# Mutations in a minibinder against the effector protein NopP

Target, NopP from Hyphomicrobiales (possibly a single domain): MYGRIDSSSDFHYTQSASKQMDAETQEFADTFARMHLDRSNGGSSSAARYTLDHEPPVVPIDLETFRREIRKFHGKEITDIANNPQEYSDFVSAKARRTADVAQQYGIRRDSENARYFSYQLGNQCVGLMRTEGGFSMEEEFESKSWRDQFPGHQEITSTVDLQVAHPLVENAGDILLEHQLRRDGERPLLNWRAENPEAKARAAMMGFVEVDDCDMVLDPKQHPDKWTQTSAAEWRRKDKPPLYLRKFEDAETAQCSTSCSYETYEDDFM

Starting binder: MSSVKKAAEVLIQAIEIVLAEADDMTLEQLTDFYYFFVDFYNKIFNLHPYGPEEEEDKEIAERLLEELRERIGL

The predicted pose of the binder on its target:
């Protein structure tokens, strides 16, 4: 078994190999960025660079941008994947079908002026979308009182997730979007998810949500240390997932907030 | 996190970027990315020691590389 070491007595060798692997990873990231830039030159000659970053590449967007992007999640690209399982696989095509159905059914149903929208970005492409609403008092909104025993010391939902869609060829987009929301909500997030059917409830349960009322599920990441961890700076992260993301960014002179002005004034302690 | 796990996760994200943008690429570009990714996969899993904690990442990388390979017709 060439790729495996059975002896811990090789700590010095393992440490040297670790430093070499880190250097090779940075070289890979740099080379990938150059290759991707060369591919992208059709649109811009000084196109995006990639960096290794500790923050997920999730950005807030406005409603107009969300409406444009959500249409792509039931557009030609996604439906072509859904209709071609011989080229993609039964599994990927089924994901594409679910993505298209969710985007079409729920994507244009905007609820309130308090809605917030987020885009998960890979390269030049939005590969995931999330719509959220503000929080609420569980005492005032839930008919069942089971939440009192399930979430002792909590009284407030901090955010409601009411839509997520993801590109069928991208793994973990839902969890990455949730990571962003957990970090945005601070040290003690408590997320609500409204699941209208058993399949939606099962997916939410896999992410750690617990049913507390009819169609209402709640996630407290502290109850799921196998999935979520908190850094020394009290920032929530996915457990055992990469601490580093390939993040694309634009030049400072071309990277201006044209979608939302409230986004521009964020302080360091929010992100 | 081990250096092998960090490398594997960077590779996975890079493959996901290319797969997400594949419709905007030529066959030649996709093939260049594929061999670039295979080379790094080899450096991670065939030329450096790894343990059972990286085996899940290895399986994911293999699945994504297989999808890219099928996309380009190899």
């Amino acid at each position: 078994m060439y790729g495996r070491i059975d002896s811990s007595s090789d700590f010095h060798y393992t440490q040297s190999a670790s430093k070499q692997m880190d250097a090779e990873t940075q070289e890979f990231a740099d080379t990938f960025a150059r290759m991707h830039l060369d591919r992208s030159n059709g649109g811009s000659s000084s196109a995006a660079r990639y960096t290794l970053d500790h923050e997920p590449p999730v950005v807030p967007i406005d409603l107009e941008t969300f409406r444009r992007e959500i249409r792509k999640f039931h557009g030609k690209e996604i439906t072509d994947i859904a209709n071609n399982p011989q080229e993609y696989s039964d599994f990927v095509s089924a994901k594409a079908r679910r993505t298209a159905d969710v985007a079409q059914q729920y994507g244009i149903r905007r609820d309130s002026e308090n809605a917030r929208y987020f885009s998960y970005q890979l390269g030049n492409q939005c590969v995931g979308l999330m719509r959220t609403e503000g929080g609420f008092s569980m005492e005032e909104e839930f008919e069942s009182k089971s939440w009192r025993d399930q979430f002792p010391g909590h009284q407030e939902i901090t955010s409601t997730v009411d839509l997520q869609v993801a590109h069928p060829l991208v793994e973990n987009a839902g969890d990455i979007l949730l990571e962003h929301q957990l970090r945005r909500d601070g040290e003690r997030p408590l997320l609500n998810w409204r699941a209208e059917n058993p399949e939606a409830k099962a997916r939410a349960a896999m992410m750690g949500f617990v049913e507390v009322d009819d169609c209402d599920m709640v996630l407290d990441p502290k109850q799921h240390p196998d999935k979520w961890t908190q850094t020394s700076a009290a920032e929530w992260r996915r457990k055992d997932k990469p601490p580093l993301y390939l993040r694309k960014f634009e030049d400072a002179e071309t990277a201006q907030c044209s979608t939302s002005c409230s986004y521009e004034t964020y302080e360091d302690d929010f992100m | 996190m081990s250096s092998v796990k960090k490398a594997a996760e960077v590779l996975i994200q890079a493959i996901e970027i290319v797969l997400a943008e594949a419709d905007d690429m030529t066959l030649e570009q996709l093939t260049d990315f594929y061999y670039f990714f295979v080379d790094f996969y080899n450096k991670i899993f065939n030329l450096h020691p790894y343990g059972p904690e990286e085996e899940e990442d290895k399986e994911i990388a293999e699945r994504l590389l297989e999808e890219l390979r099928e996309r380009i017709g190899l």

All structures here were modelled, and every effect on binding is a prediction drawn from them, not a measurement.

## Glutamate 16 to alanine

Glu16, in the binder's first helix, hydrogen-bonded to the backbone of target Glu171. With alanine there, computed binding was essentially unchanged, and the starting design was kept. Ala16 made no steady contact, and the binder shifted, bringing its Gln13 against target Leu122 and its Ile17 against Gly123. The hydrogen bond was apparently dispensable, or the new packing made up for it.

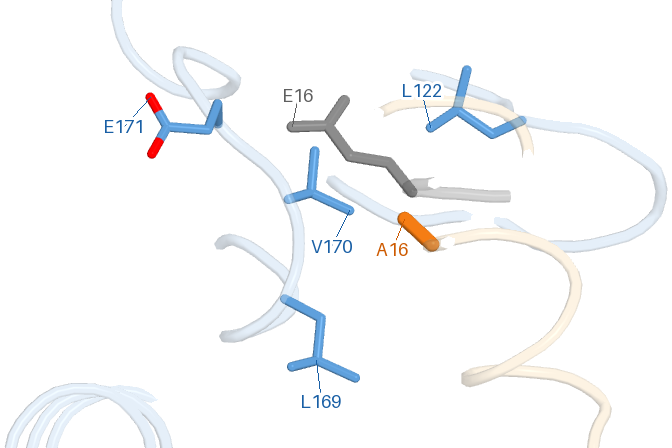
Glutamate 16 to alanine near target Leu122, Leu169, Val170 and Glu171, with the old side chain gray, the new one orange and target residues blue. The close-ups each come from a single predicted structure, whose polar contacts are dashed; the text counts only contacts that most of the models share.

## Glutamate 16 to arginine, leucine 19 to methionine, phenylalanine 40 to tyrosine

This step changed Glu16 along with Leu19, which grazed target Leu169, and second-helix Phe40, which lay against target Glu24, Thr25 and Phe28. The combination was a better predicted binder and became the best design so far.

In a shifted pose, Arg16 rested on target Leu122 and hydrogen-bonded to the Leu169 backbone, while Met19 had no stable contact. Tyr40 stayed on target Phe28 and added a hydrogen bond to Thr25. Both new bonds could have helped, as could a positive charge near target Glu171, but this step could not apportion the credit.

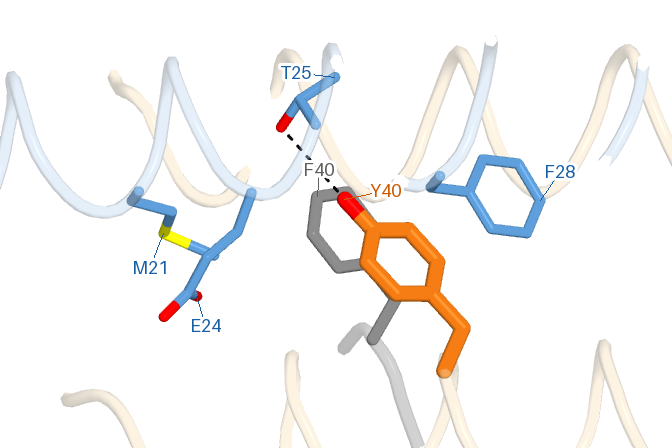
Phenylalanine 40 to tyrosine beside target Met21, Glu24, Thr25 and Phe28.

## Glutamine 13 to leucine, isoleucine 17 to leucine, isoleucine 44 to valine

Binder Gln13 touched target Leu122 and Tyr245 and hydrogen-bonded to the backbones of Leu244 and Leu246. One helical turn along, Ile17 sat among target Phe32, Tyr50, Leu122, Gly123 and Leu246. Ile44, in the second helix, touched target Met21.

Computed binding went down sharply, and all three mutations were dropped. No reliable binding arrangement emerged. Leucine cannot make glutamine's side-chain hydrogen bonds and branches differently from isoleucine, but no single mutation could be blamed.

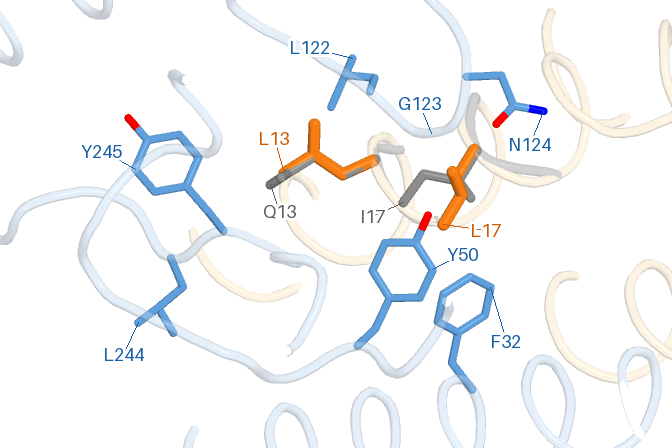
Glutamine 13 and isoleucine 17 to leucine, overlaid on the earlier pose near target Phe32, Tyr50, Leu122, Leu244 and Tyr245.

## Aspartate 32 to tyrosine

Asp32, in the binder's second helix, only brushed target Met35. Tyrosine made a much poorer predicted binder and was not kept. Its ring did pack on Met35, while binder Pro49 gained contact with target Tyr13 and binder Met1 lost Pro243. These modest changes did not explain so large a drop.

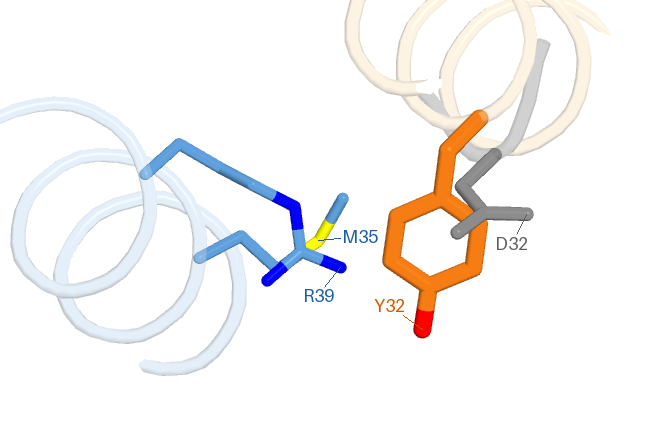
Aspartate 32 to tyrosine near target Met35 and Arg39.

## Glutamate 21 to aspartate

At the end of the first helix, Glu21 hydrogen-bonded to target His36, formed a salt bridge with Arg39 and touched Asn124. Shortening it left computed binding about level, so glutamate stayed. Asp21 lost the salt bridge but kept the bond to His36, hydrogen-bonded to the side chain and backbone of Asn124, and touched Gly123. This polar patch seemed to offer partners for an acid of either length.

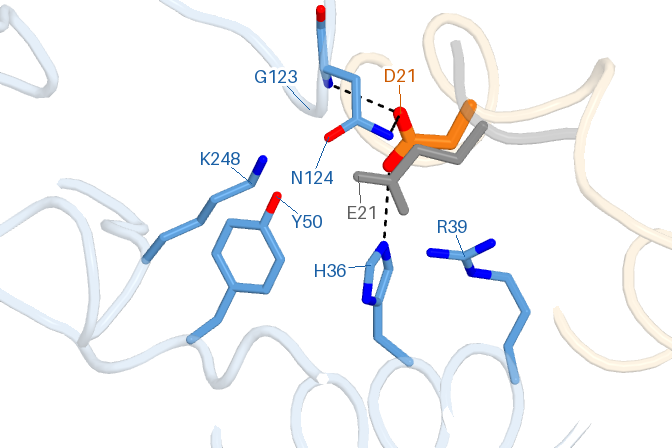
Glutamate 21 to aspartate among target His36, Arg39, Gly123 and Asn124.

## Isoleucine 44 to alanine

Binder Ile44 lay against target Met21. Cutting it back to alanine was predicted to impair binding, and isoleucine was retained. Ala44 hardly reached the methionine, suggesting that the larger side chain had supplied useful hydrophobic contact.

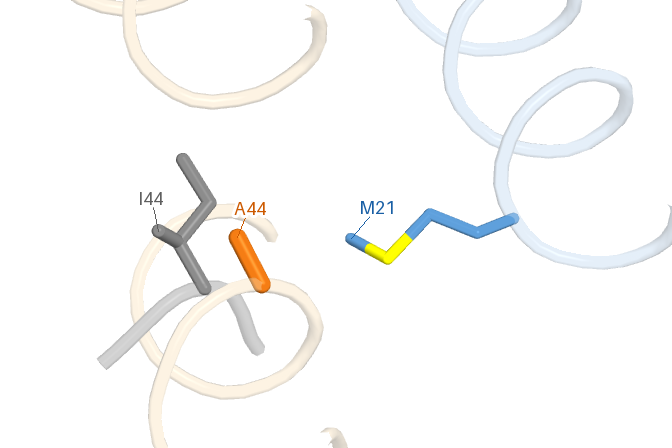
Isoleucine 44 to alanine beside target Met21.

## Glutamine 13 to phenylalanine

This step changed only Gln13, the binder's link to the backbones of target Leu244 and Leu246. Computed binding went down steeply, and the mutation was discarded. Phe13 found no steady partner and the binder moved, with Arg16 losing target Leu122 and Leu169, and Ile17 losing Leu246. The glutamine's amide probably fixed the helix in position through hydrogen bonds that neither phenylalanine nor leucine could offer.

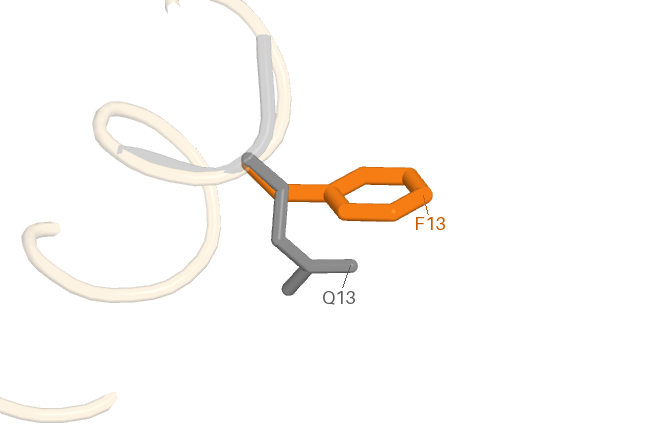
Glutamine 13 to phenylalanine, with the old binder laid onto the new pose and no target residue near enough to draw.

## Isoleucine 17 to valine

Valine removed one carbon from binder Ile17, in the pocket formed by target Phe32, Tyr50, Leu122, Gly123 and Leu246. The result was a far poorer predicted binder and was set aside. Val17 still touched Phe32, Tyr50 and Gly123 but no longer reached either leucine. The pocket apparently needed filling completely, so even a conservative change was costly.

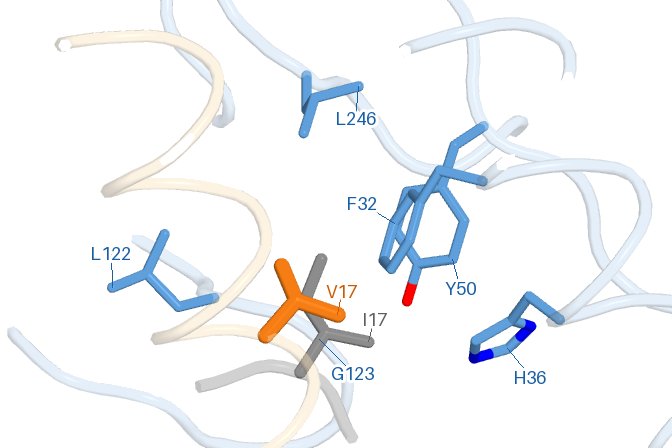
Isoleucine 17 to valine among target Phe32, Tyr50, Leu122, Gly123 and Leu246.

## Isoleucine 17 to glutamine

Next, a polar amide replaced Ile17 in the same largely hydrophobic pocket. This was predicted to impair binding severely and was not carried forward. The binder could not be placed with confidence. Glutamine had the length that valine lacked, but burying its amide would likely cost hydrogen bonds to water.

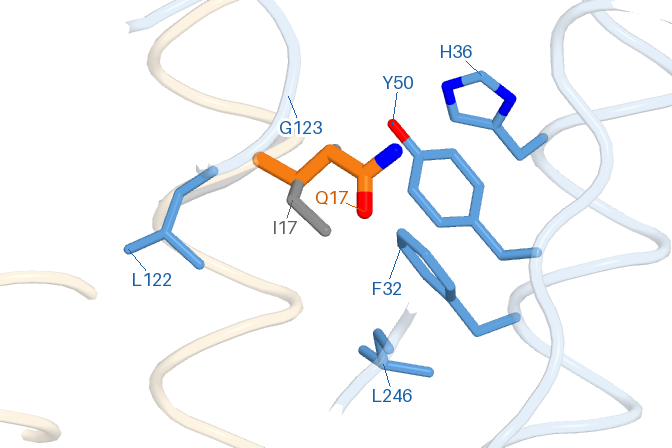
Isoleucine 17 to glutamine, overlaid on the earlier pose by target Phe32, Tyr50, Leu122 and Leu246.

## Alanine 14 to tyrosine

Ala14, in the binder's first helix, sat against target Phe28 and Phe32. With tyrosine, computed binding went down a long way, so alanine remained. The modelling gave no trustworthy pose. Most likely the helix lay too close to these rings to leave room for another.

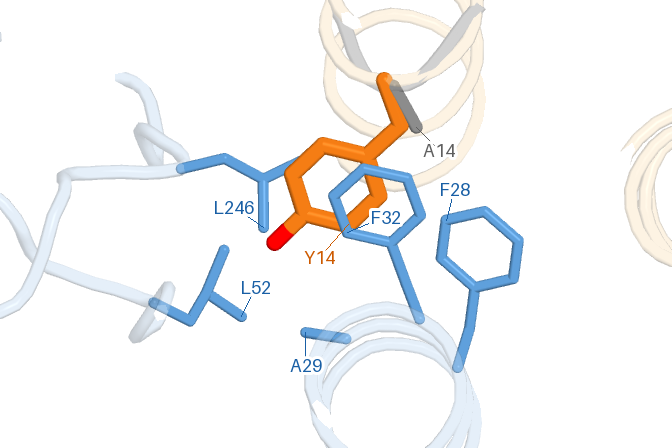
Alanine 14 to tyrosine, overlaid on the earlier pose near target Phe28, Ala29, Phe32, Leu52 and Leu246.

## Isoleucine 17 to glutamate

This step put an acid in place of Ile17, which nestled between the target's Phe32, Tyr50 and pocket leucines. The variant was a much poorer predicted binder and was dropped. Its placement was again uncertain. Burying a charge is generally expensive, and the results at this position together suggested a need for both nonpolar character and the shape of isoleucine.

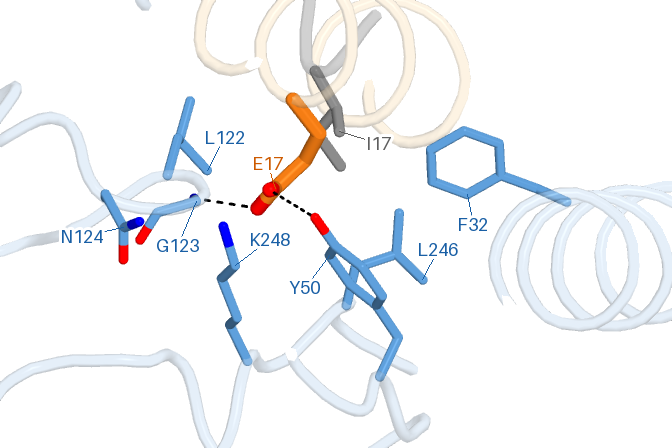
Isoleucine 17 to glutamate near target Phe32, Tyr50, Leu122, Leu246 and Lys248.

## Valine 4 to isoleucine

Val4, near the start of the first helix, touched target Met21. Isoleucine was predicted to improve binding, and this variant became the best design so far. Yet Ile4 only skimmed Met21. Elsewhere, binder Met1 gained contact with target Lys241, and binder Glu56 no longer sat near the like-charged target Glu171. Those changes may have helped, but the mutated residue's own contacts did not account for the gain.

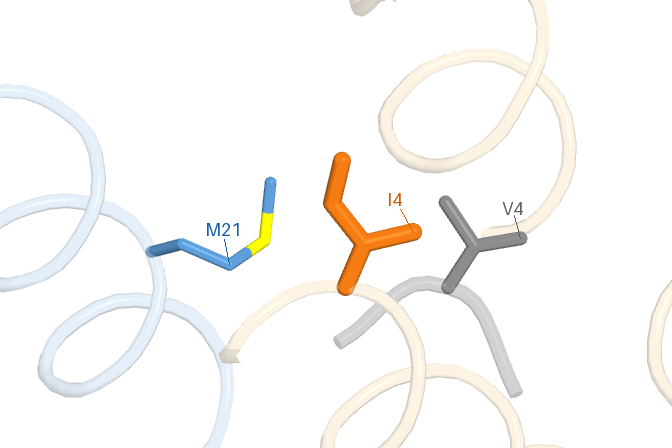
Valine 4 to isoleucine beside target Met21.

## Tyrosine 40 to phenylalanine

Binder Tyr40 packed on target Phe28 and hydrogen-bonded to the side chain and backbone of Thr25. When it reverted to phenylalanine, computed binding went down heavily, so tyrosine was kept. Phe40 lay against target Glu24, Thr25 and Phe28 without those bonds. Since only a hydroxyl had been removed, this step pointed to its bonding with Thr25 as important, and suggested that Tyr40 had contributed to the earlier triple mutation's gain.

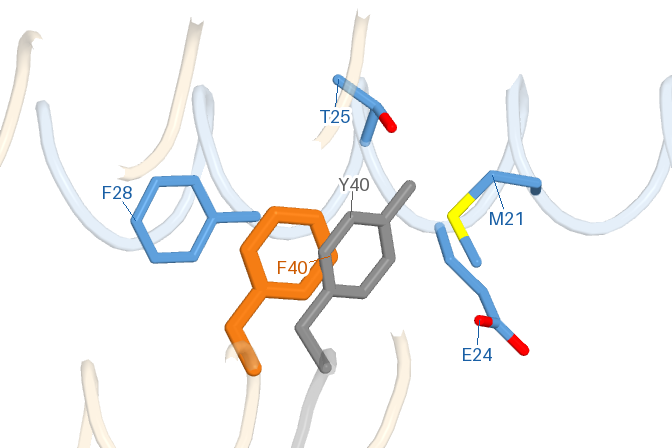
Tyrosine 40 to phenylalanine beside target Met21, Glu24, Thr25 and Phe28.

## Glutamate 9 to phenylalanine

Glu9, in the first helix, touched target Pro242. With phenylalanine, computed binding went up substantially, making this the best design so far. Phe9 kept Pro242 and also covered Leu244 and Tyr245. Binder Val10 gained contact with target Leu244, Arg16 with Val170, and Ile4 with Met21. An aromatic ring probably suited this nonpolar stretch of the target better than a carboxylate did.

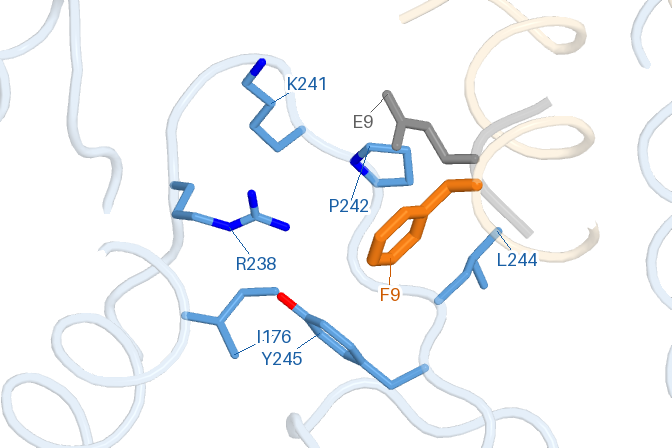
Glutamate 9 to phenylalanine near target Lys241, Pro242, Leu244 and Tyr245.

## Aspartate 24 to serine

Asp24, in the loop after the binder's first helix, made glancing contact with target Arg39 and Asn124. Serine left computed binding much the same and was not adopted. Ser24 hydrogen-bonded to Arg39, but at the interface's edge such a bond may simply have replaced one to water.

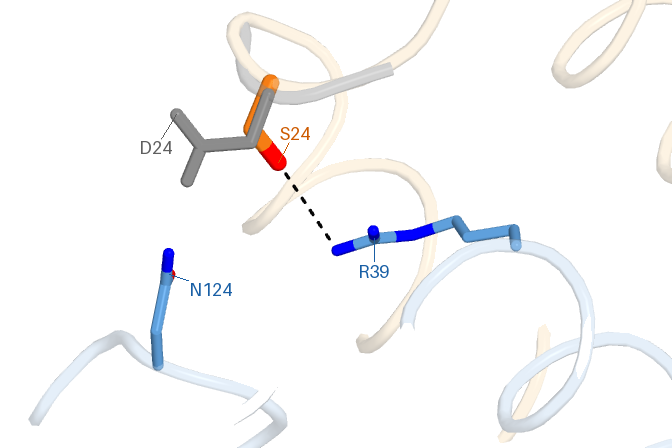
Aspartate 24 to serine near target Arg39 and Asn124.

## The resulting design

The best design overall carried Ile4, Phe9, Arg16, Met19 and Tyr40. It was a far better predicted binder than the start, with a confidently modelled interface.

Final binder: MSSIKKAAFVLIQAIRIVMAEADDMTLEQLTDFYYFFVDYYNKIFNLHPYGPEEEEDKEIAERLLEELRERIGL

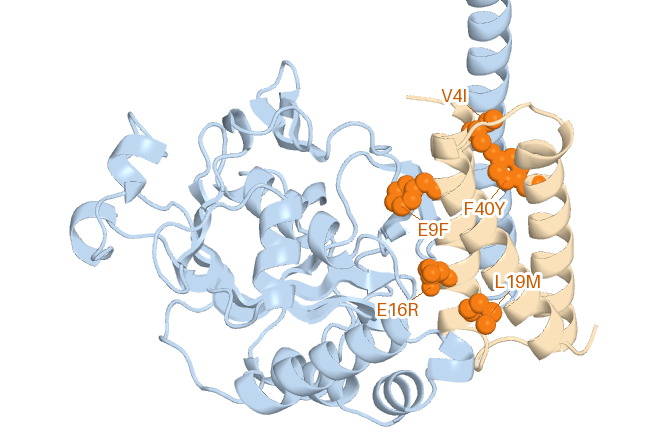
The final complex, with the target pale blue, the binder pale orange and side chains that differ from the start as orange spheres.

## What NopP wants from a binder

The predictions favored a closely fitted hydrophobic core. Binder position 17 needed isoleucine in the pocket of target Phe32, Tyr50, Leu122 and Leu246, and position 14 suited a small alanine against Phe28 and Phe32. Binder Phe33, Phe36 and Phe37 also covered that target helix, though they were never varied. Toward the edges, the models preferred phenylalanine at 9 over target Pro242, Leu244 and Tyr245, and isoleucine at 4 and 44 near Met21.

They also favored two polar anchors: binder Gln13 on the backbones of target Leu244 and Leu246, and Tyr40 on Thr25. Binder Arg16 ended up in a salt bridge with target Glu171, but its benefit was never isolated. Position 21 accepted either acid, and 24 either aspartate or serine.

The predictions argued against shrinking position 17 or making it polar, trimming 44 to alanine, putting tyrosine at 14 or 32, and replacing either polar anchor with a purely hydrophobic side chain.